Engineer: The target is a macro domain-containing protein: MIKIIEGNIVDAQTDYIIHQVNCQGEMNTGVAKALRDYDEGIYIHYRNVCKLREFNPELLLGTYDEYFIRRKNQEILSLFAQDKYGYDGKQYTDVKAFREGLNFIRQQIPVYWFDADNRPHKTTIALPYKIGCGRGGADWEVVYKIIEEELSSFEVELWKLEEQNV

The starting minibinder is: MSEVHYEIRDRILRTLDRGGAVQISILPDEPDTVTVKFFSADGRVTRLPVYEPLSEEELRELRRIARR

The predicted pose of the binder on its target:
């Protein structure tokens, strides 16, 4: 159901990658930077969404942006679960927005999909291990419970870089 | 086959011709509604919910054409 994979989430071969973004239009650190470095289109699309909604957390929080990487046959879902960001240990993750965003994602993706031969495939999703808990400052036990509750119907991978202990 | 089937088929073919991709799925909260996702070559995603029923034959053809 949920399994931990050691490695860089950019290498995940899941149908979806979910990662957390701010409403300030910046992807300069952590998983967000790694994804941006892999495919700049991820950032460009996300920033255009921020601009369209005037960088307004009331219009962004609890929603997500989606971008398709054709060469991986994979969607990147950028979850607006924080307004601002910082490096000072404060909690920037809006846990209500995180739950609402995952709930919205759950409603918008299939539990399984059918290939050209009409064979079913269960949908796979990767998230960063401890998403929202590093610079975002949230409590992992709380965040993990939300992931489990909202994404229980999918095959979930939590991607952990080596040396990232709880 | 229905008119809606041919309209969807034609859009799938145009999307593929332009370097995009297509996914056909059934969402868990709407088991009687087919949802078609169109991916453009530049990474945009558009959803088309199909509220008119499609036969199993029509769905198989659309899935074969979409080649996800």
């Amino acid at each position: 159901m949920i399994k931990i994979i050691e490695g860089n989430i950019v290498d995940a071969q899941t149908d979806y990658i979910i990662h957390q973004v701010n409403c300030q239009g910046e992807m300069n650190t952590g998983v967000a930077k790694a994804l941006r470095d892999y495919d700049e289109g991820i950032y460009i699309h996300y920033r255009n969404v921020c601009k369209l909604r005037e960088f307004n957390p009331e219009l962004l929080l609890g929603t997500y942006d989606e971008y398709f990487i054709r060469r991986k046959n994979q969607e990147i879902l950028s979850l607006f679960a924080q307004d601002k960001y910082g490096y000072d240990g404060k909690q920037y993750t809006d846990v209500k927005a995180f739950r609402e965003g995952l709930n919205f994602i759950r409603q918008q993706i299939p539990v399984y999909w059918f290939d050209a031969d009409n064979r079913p495939h269960k949908t796979t999703i990767a998230l960063p291990y401890k998403i929202g808990c590093g610079r975002g400052g949230a409590d992992w036990e709380v965040v993990y419970k939300i992931i489990e509750e909202e994404l229980s119907s999918f095959e979930v991978e939590l991607w952990k870089l080596e040396e990232q202990n709880v | 086959m229905s008119e809606v089937h041919y309209e969807i088929r034609d859009r799938i073919l145009r999307t593929l011709d332009r370097g995009g991709a297509v996914q056909i799925s059934i969402l868990p909260d709407e088991p009687d509604t087919v949802t078609v996702k169109f991916f453009s070559a530049d990474g945009r995603v558009t959803r088309l919910p199909v509220y008119e029923p499609l036969s199993e034959e029509e769905l198989r053809e659309l899935r074969r054409i979409a080649r996800r």

Analyst: All structures and outcomes here are computational predictions, judged at the binding interface rather than measured.

Engineer: What do the binder mutations S25E and K37P do?

Analyst: They are predicted to be strongly deleterious. In the starting design, our incumbent, S25 rests against target P110, while K37 hydrogen-bonds to target Y16 and forms a salt bridge with target E75. The candidate has no reliable placement. Proline cannot make lysine's bonds and may disrupt the second strand, though glutamate could also suit P110 poorly.

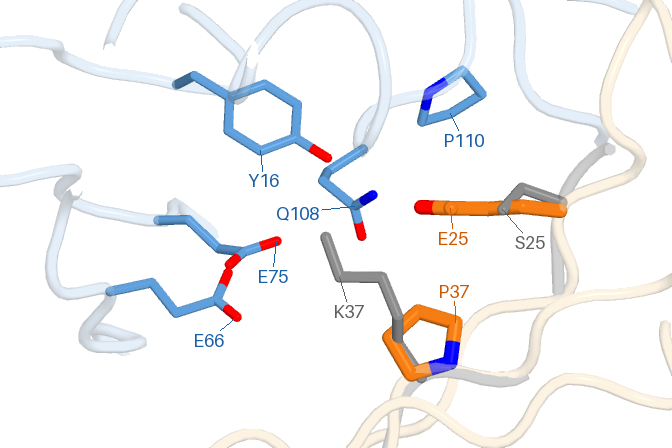
K37P and S25E are overlaid on the earlier pose near target Y16, E75 and P110, with old side chains gray, new ones orange and target residues blue. Throughout, dashed lines are the polar contacts of just the one model drawn; a bond that most other predictions lack is treated as absent in the text.

Engineer: How about L27T with D42Y?

Analyst: This candidate underperforms badly in silico, and its position is uncertain. Both mutations lie in loops. L27 nestles against target Q108, I109 and P110, whereas D42 only grazes target Y67. Shorter, more polar threonine plausibly covers that patch less well, but the tyrosine may contribute.

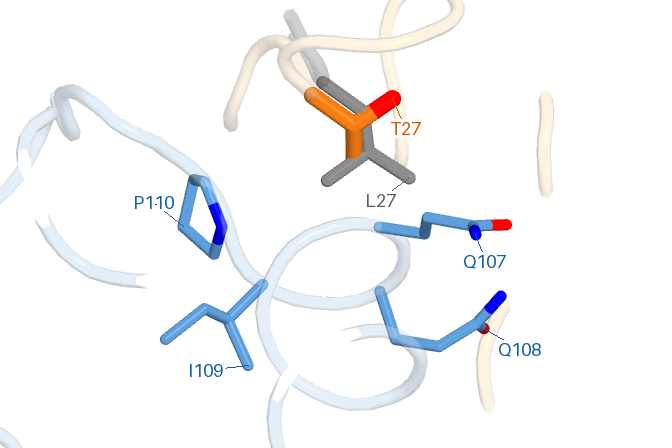
L27T is shown with target Q108, I109 and P110.

Engineer: And Q23H with G43K?

Analyst: Expect a much weaker binder, with no dependable docking. Q23, in the first strand, hardly reaches target Y16, but G43, in the third, makes a backbone-to-backbone hydrogen bond with target F68. Such a close approach may leave no room for lysine, although histidine's effect is unresolved.

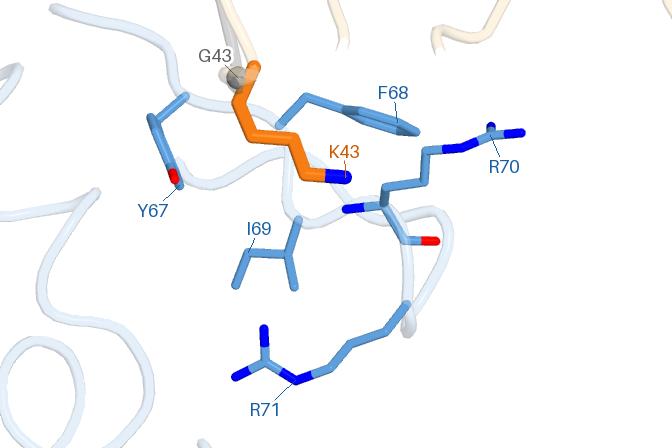
G43K is overlaid on the earlier pose beside target Y67, F68 and R70.

Engineer: What happens with A21R and R47M?

Analyst: The pair is predicted to weaken binding sharply, leaving the complex ill defined. A21, in the first strand, touches target F68, and R47, in the third, pairs with target E66. Arginine may crowd alanine's spot, while methionine lacks the charge for that salt bridge.

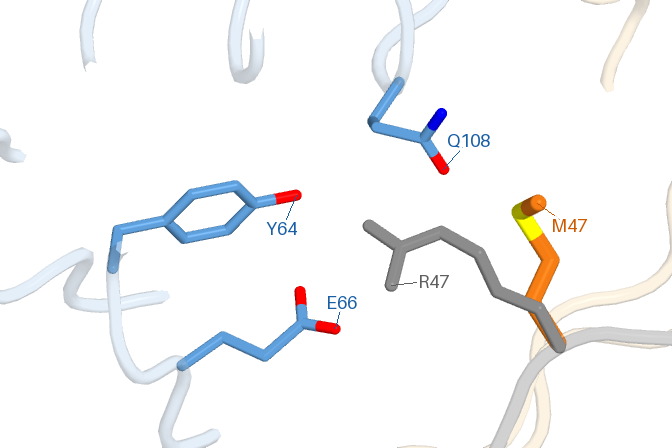
R47M is overlaid on the earlier pose near target Y64, E66 and Q108.

Engineer: What about P28M and R68L?

Analyst: They underperform heavily in silico, without a trustworthy bound arrangement. Loop residue P28 leans on target V111, and the binder's terminal R68 contacts target W113 and forms a salt bridge with target D15. Losing proline might loosen the loop, and leucine cannot pair with an acid.

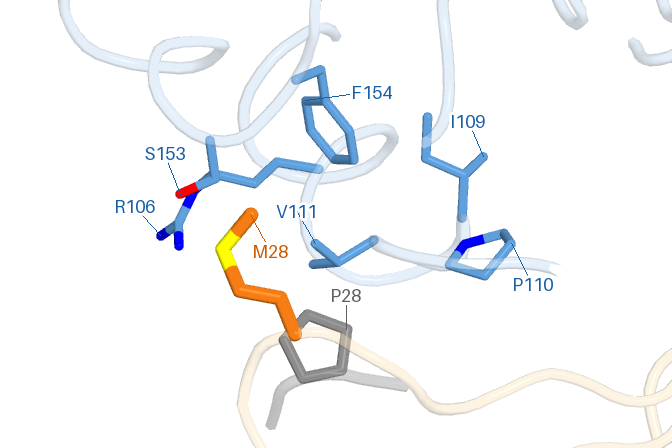
P28M appears with target R106, P110 and V111.

Engineer: Suppose we combine A21Q and F39I.

Analyst: That is expected to be a far weaker binder, with no clear placement. A21 and the second strand's F39 both meet target F68, and F39 also lies against target E75. Enlarging one partner while removing the other's flat ring may spoil their shared fit. Both larger replacements for A21 fare poorly, though neither comes alone.

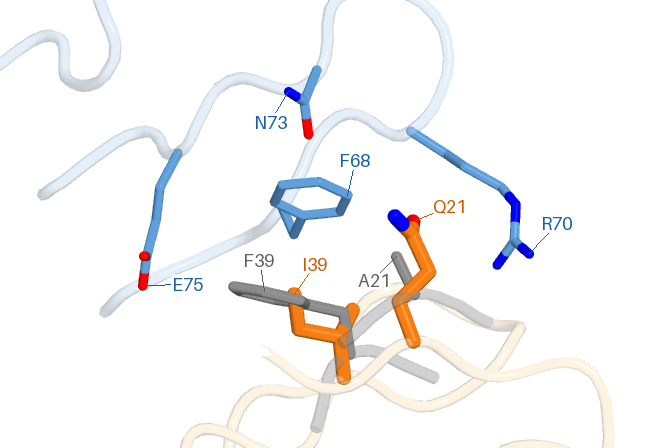
A21Q and F39I are shown around target F68, R70 and E75.

Engineer: How do S25P and D42A fare?

Analyst: The prediction is strongly deleterious, and the docking is unresolved. S25 contacts target P110 from the first strand, where proline would remove a backbone hydrogen-bond donor. D42 scarcely touches the target, but might help shape its own loop, so either mutation could matter.

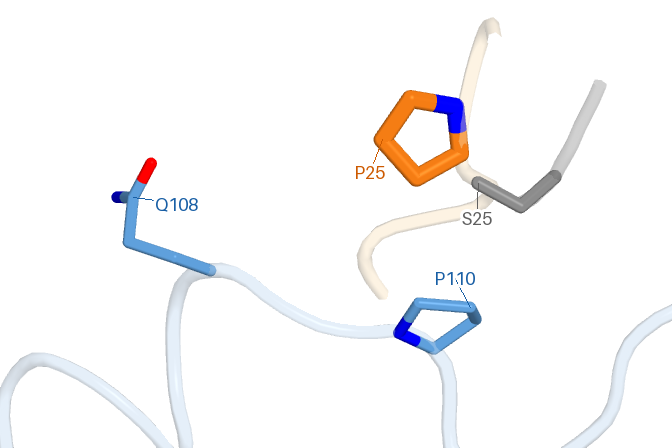
S25P is drawn beside target Q108 and P110.

Engineer: What of G19N with R63N?

Analyst: Together they are predicted to be neutral, so the incumbent stays. Loop position 19 keeps its backbone hydrogen bond to target R70. In the second helix, N63 gives up arginine's contact with target F114, retains the hydrogen bond to target N118 and adds one to the backbone of target D115. Binder R67 also settles against D115. These exchanges seem to balance.

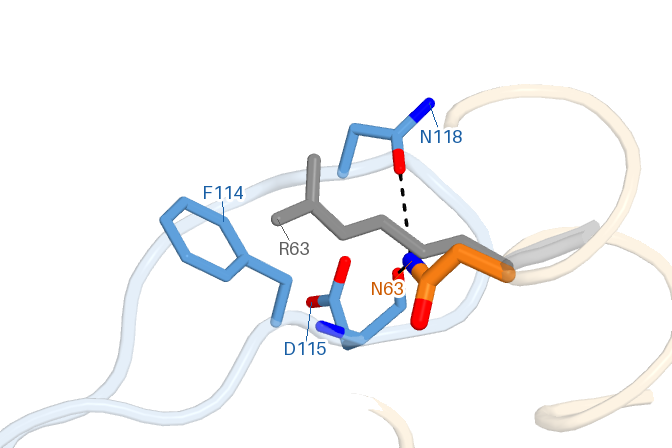
R63N is shown with target F114, D115 and N118.

Engineer: And L27F plus R47L?

Analyst: Binding is predicted to weaken greatly, and no convincing complex emerges. Phenylalanine may be the wrong shape for leucine's place on target Q108, I109 and P110, while L47 cannot form the salt bridge to target E66. Both positions again feature in a setback, without being isolated.

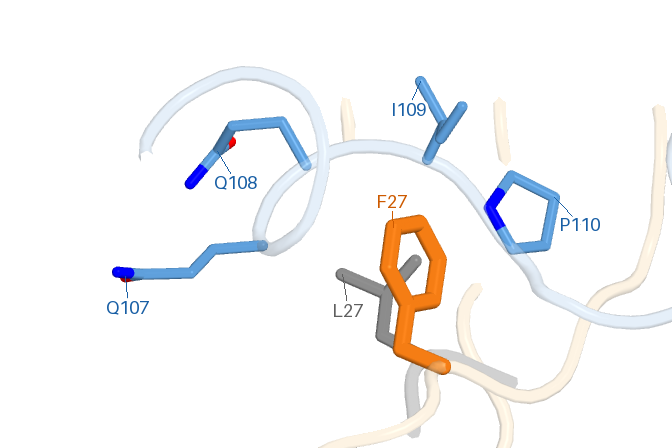
L27F appears beside target Q108, I109 and P110.

Engineer: What if G19N accompanies D29G?

Analyst: This candidate underperforms severely in silico, with an uncertain position. G19N preserved the bond to target R70 in the neutral candidate, so suspicion falls on D29G. Glycine removes the side chain that pairs with target R106 and may make the loop too flexible.

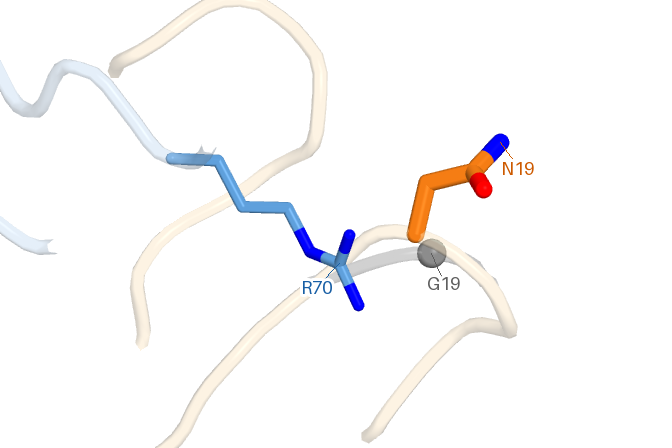
G19N is shown next to target R70.

Engineer: How about S25V and R67F?

Analyst: They are predicted to be strongly beneficial, and this becomes the incumbent. V25 keeps the contact with target P110, using a nonpolar side chain well suited to strands. In the second helix, R67 only brushed target A116, whereas F67 lies against target W113, D115 and A116. The binder's loop contacts shift too: P28 and D29 leave target V111 and R106 for target Q107, and D29 hydrogen-bonds to target Q108. Better nonpolar packing is a plausible explanation, though the credit cannot be divided.

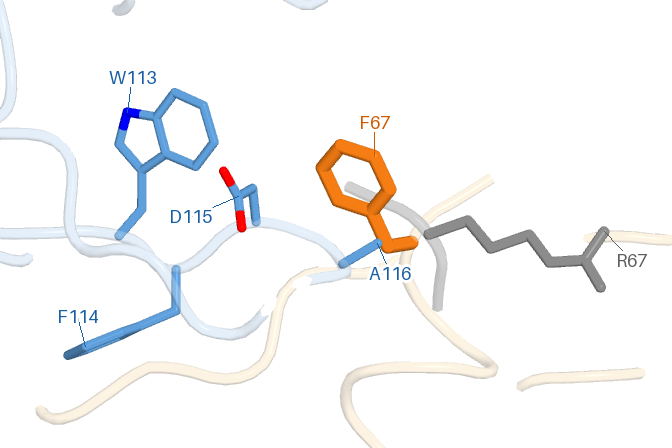
R67F is shown with target W113, D115 and A116.

Engineer: What do G19Y and K37H do to that incumbent?

Analyst: They are expected to make a much weaker binder, whose placement is unreliable. Histidine is shorter than lysine and mostly uncharged, so it probably cannot maintain the links to target Y16 and E75. Tyrosine might also disturb the loop's backbone bond to target R70.

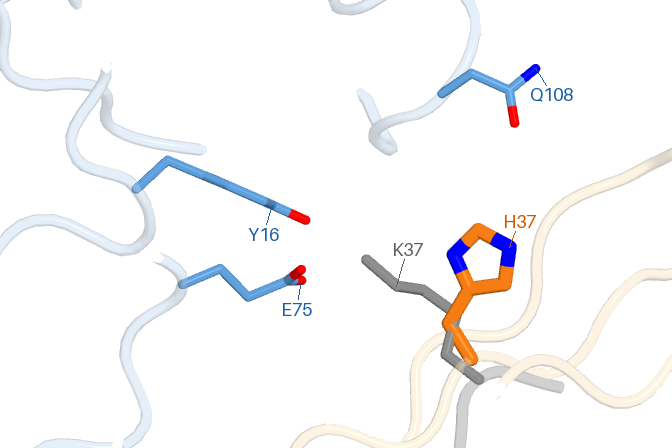
K37H is overlaid on the earlier pose near target Y16 and E75.

Engineer: And F39Y with R68K?

Analyst: This candidate outperforms in silico and takes over as incumbent. Y39 preserves the ring's contacts with target F68 and E75, and its hydroxyl adds a hydrogen bond to E75. Binder position 68 now has no lasting target contact as either arginine or lysine, so tyrosine is the likelier contributor.

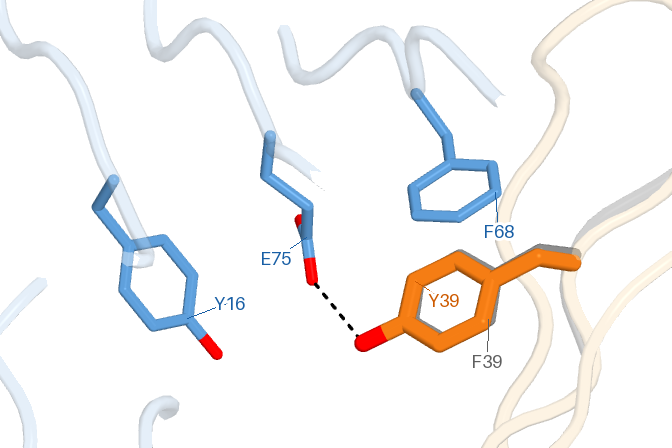
F39Y is drawn with target Y16, F68 and E75.

Engineer: What about V25T and R60P?

Analyst: These are predicted to be highly deleterious, with no settled binding arrangement. Threonine puts a hydroxyl into valine's nonpolar contact with target P110. R60 only skims target N118, but proline there could break the second helix, so this says little about threonine alone.

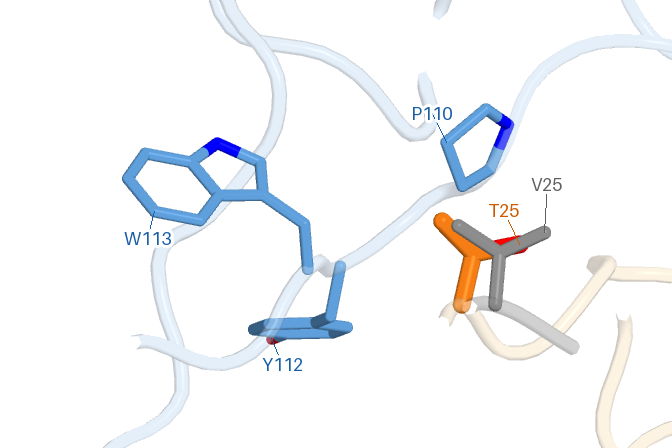
V25T is shown near target P110, Y112 and W113.

Engineer: How do V22A and R44T compare?

Analyst: They are predicted to strengthen binding and are carried forward. In the third strand, R44 hardly met target H45, whereas T44 hydrogen-bonds to it. Position 22, in the first strand, makes no consistent target contact either way. The short hydroxyl side chain may explain the gain, which comes despite G19 losing its bond to target R70, but an indirect effect of alanine remains possible.

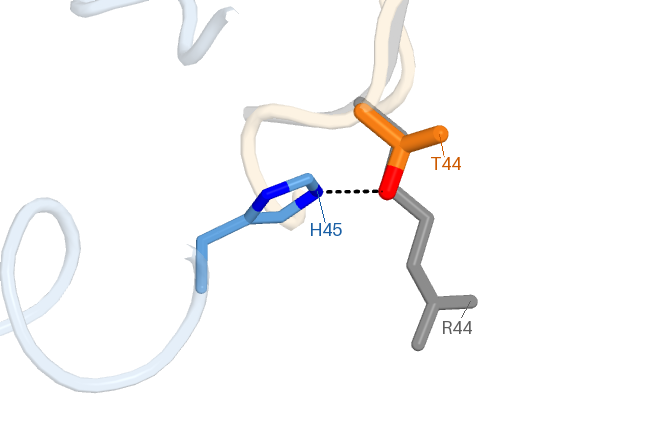
R44T appears beside target H45.

Engineer: And G19W with I26M?

Analyst: This pair underperforms in silico, so the incumbent stays. W19 restores the backbone hydrogen bond to target R70, and loop position 26 still only grazes target P110. However, L27 loses contact with P110, P28 leaves target Q107, and D29 loses a backbone hydrogen bond with Q107. Disturbing that loop seems to cost more than the regained bond provides.

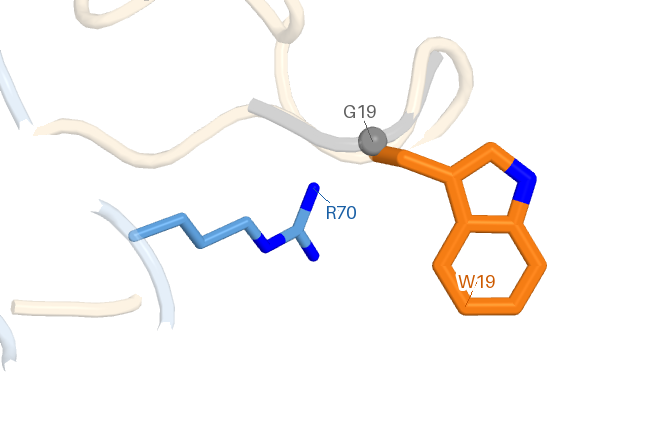
G19W is shown with target R70.

Engineer: Which design is best overall?

Analyst: The one carrying V22A, S25V, F39Y, R44T, R67F and R68K. It is expected to be a far stronger binder than the start, with a confidently modelled interface.

Its sequence is: MSEVHYEIRDRILRTLDRGGAAQIVILPDEPDTVTVKFYSADGTVTRLPVYEPLSEEELRELRRIAFK

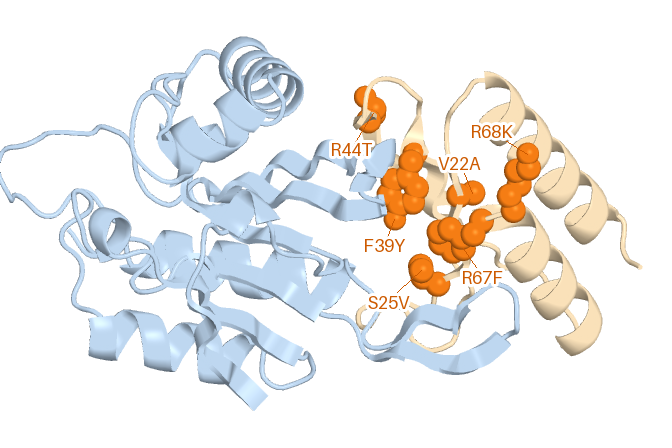
The final complex shows the target in pale blue, the binder in pale orange and the changed side chains as orange spheres.

Engineer: What does this target want from a binder?

Analyst: The predictions favor nonpolar V25 and L27 against target P110, with P28 and D29 holding their loop against target Q107 and Q108. Around target F68, they favor small A21, aromatic Y39 and the backbone bond from G43, with G20 bonding to target R70. Positive K37 and R47 complement target E75 and E66, while the hydroxyls of Y39 and T44 reach target E75 and H45.

Helical R60 and R63 meet target N118, though asparagine appears tolerable at 63. F67 arrives with the largest gain, but its contacts are not evident in the final model.

Because mutations come in pairs, individual preferences remain inferences. The predictions argue against prolines in the strands or second helix, larger residues at 21 or 43, losing the charge at 37 or 47, and disturbing the binder's loop from 27 to 29.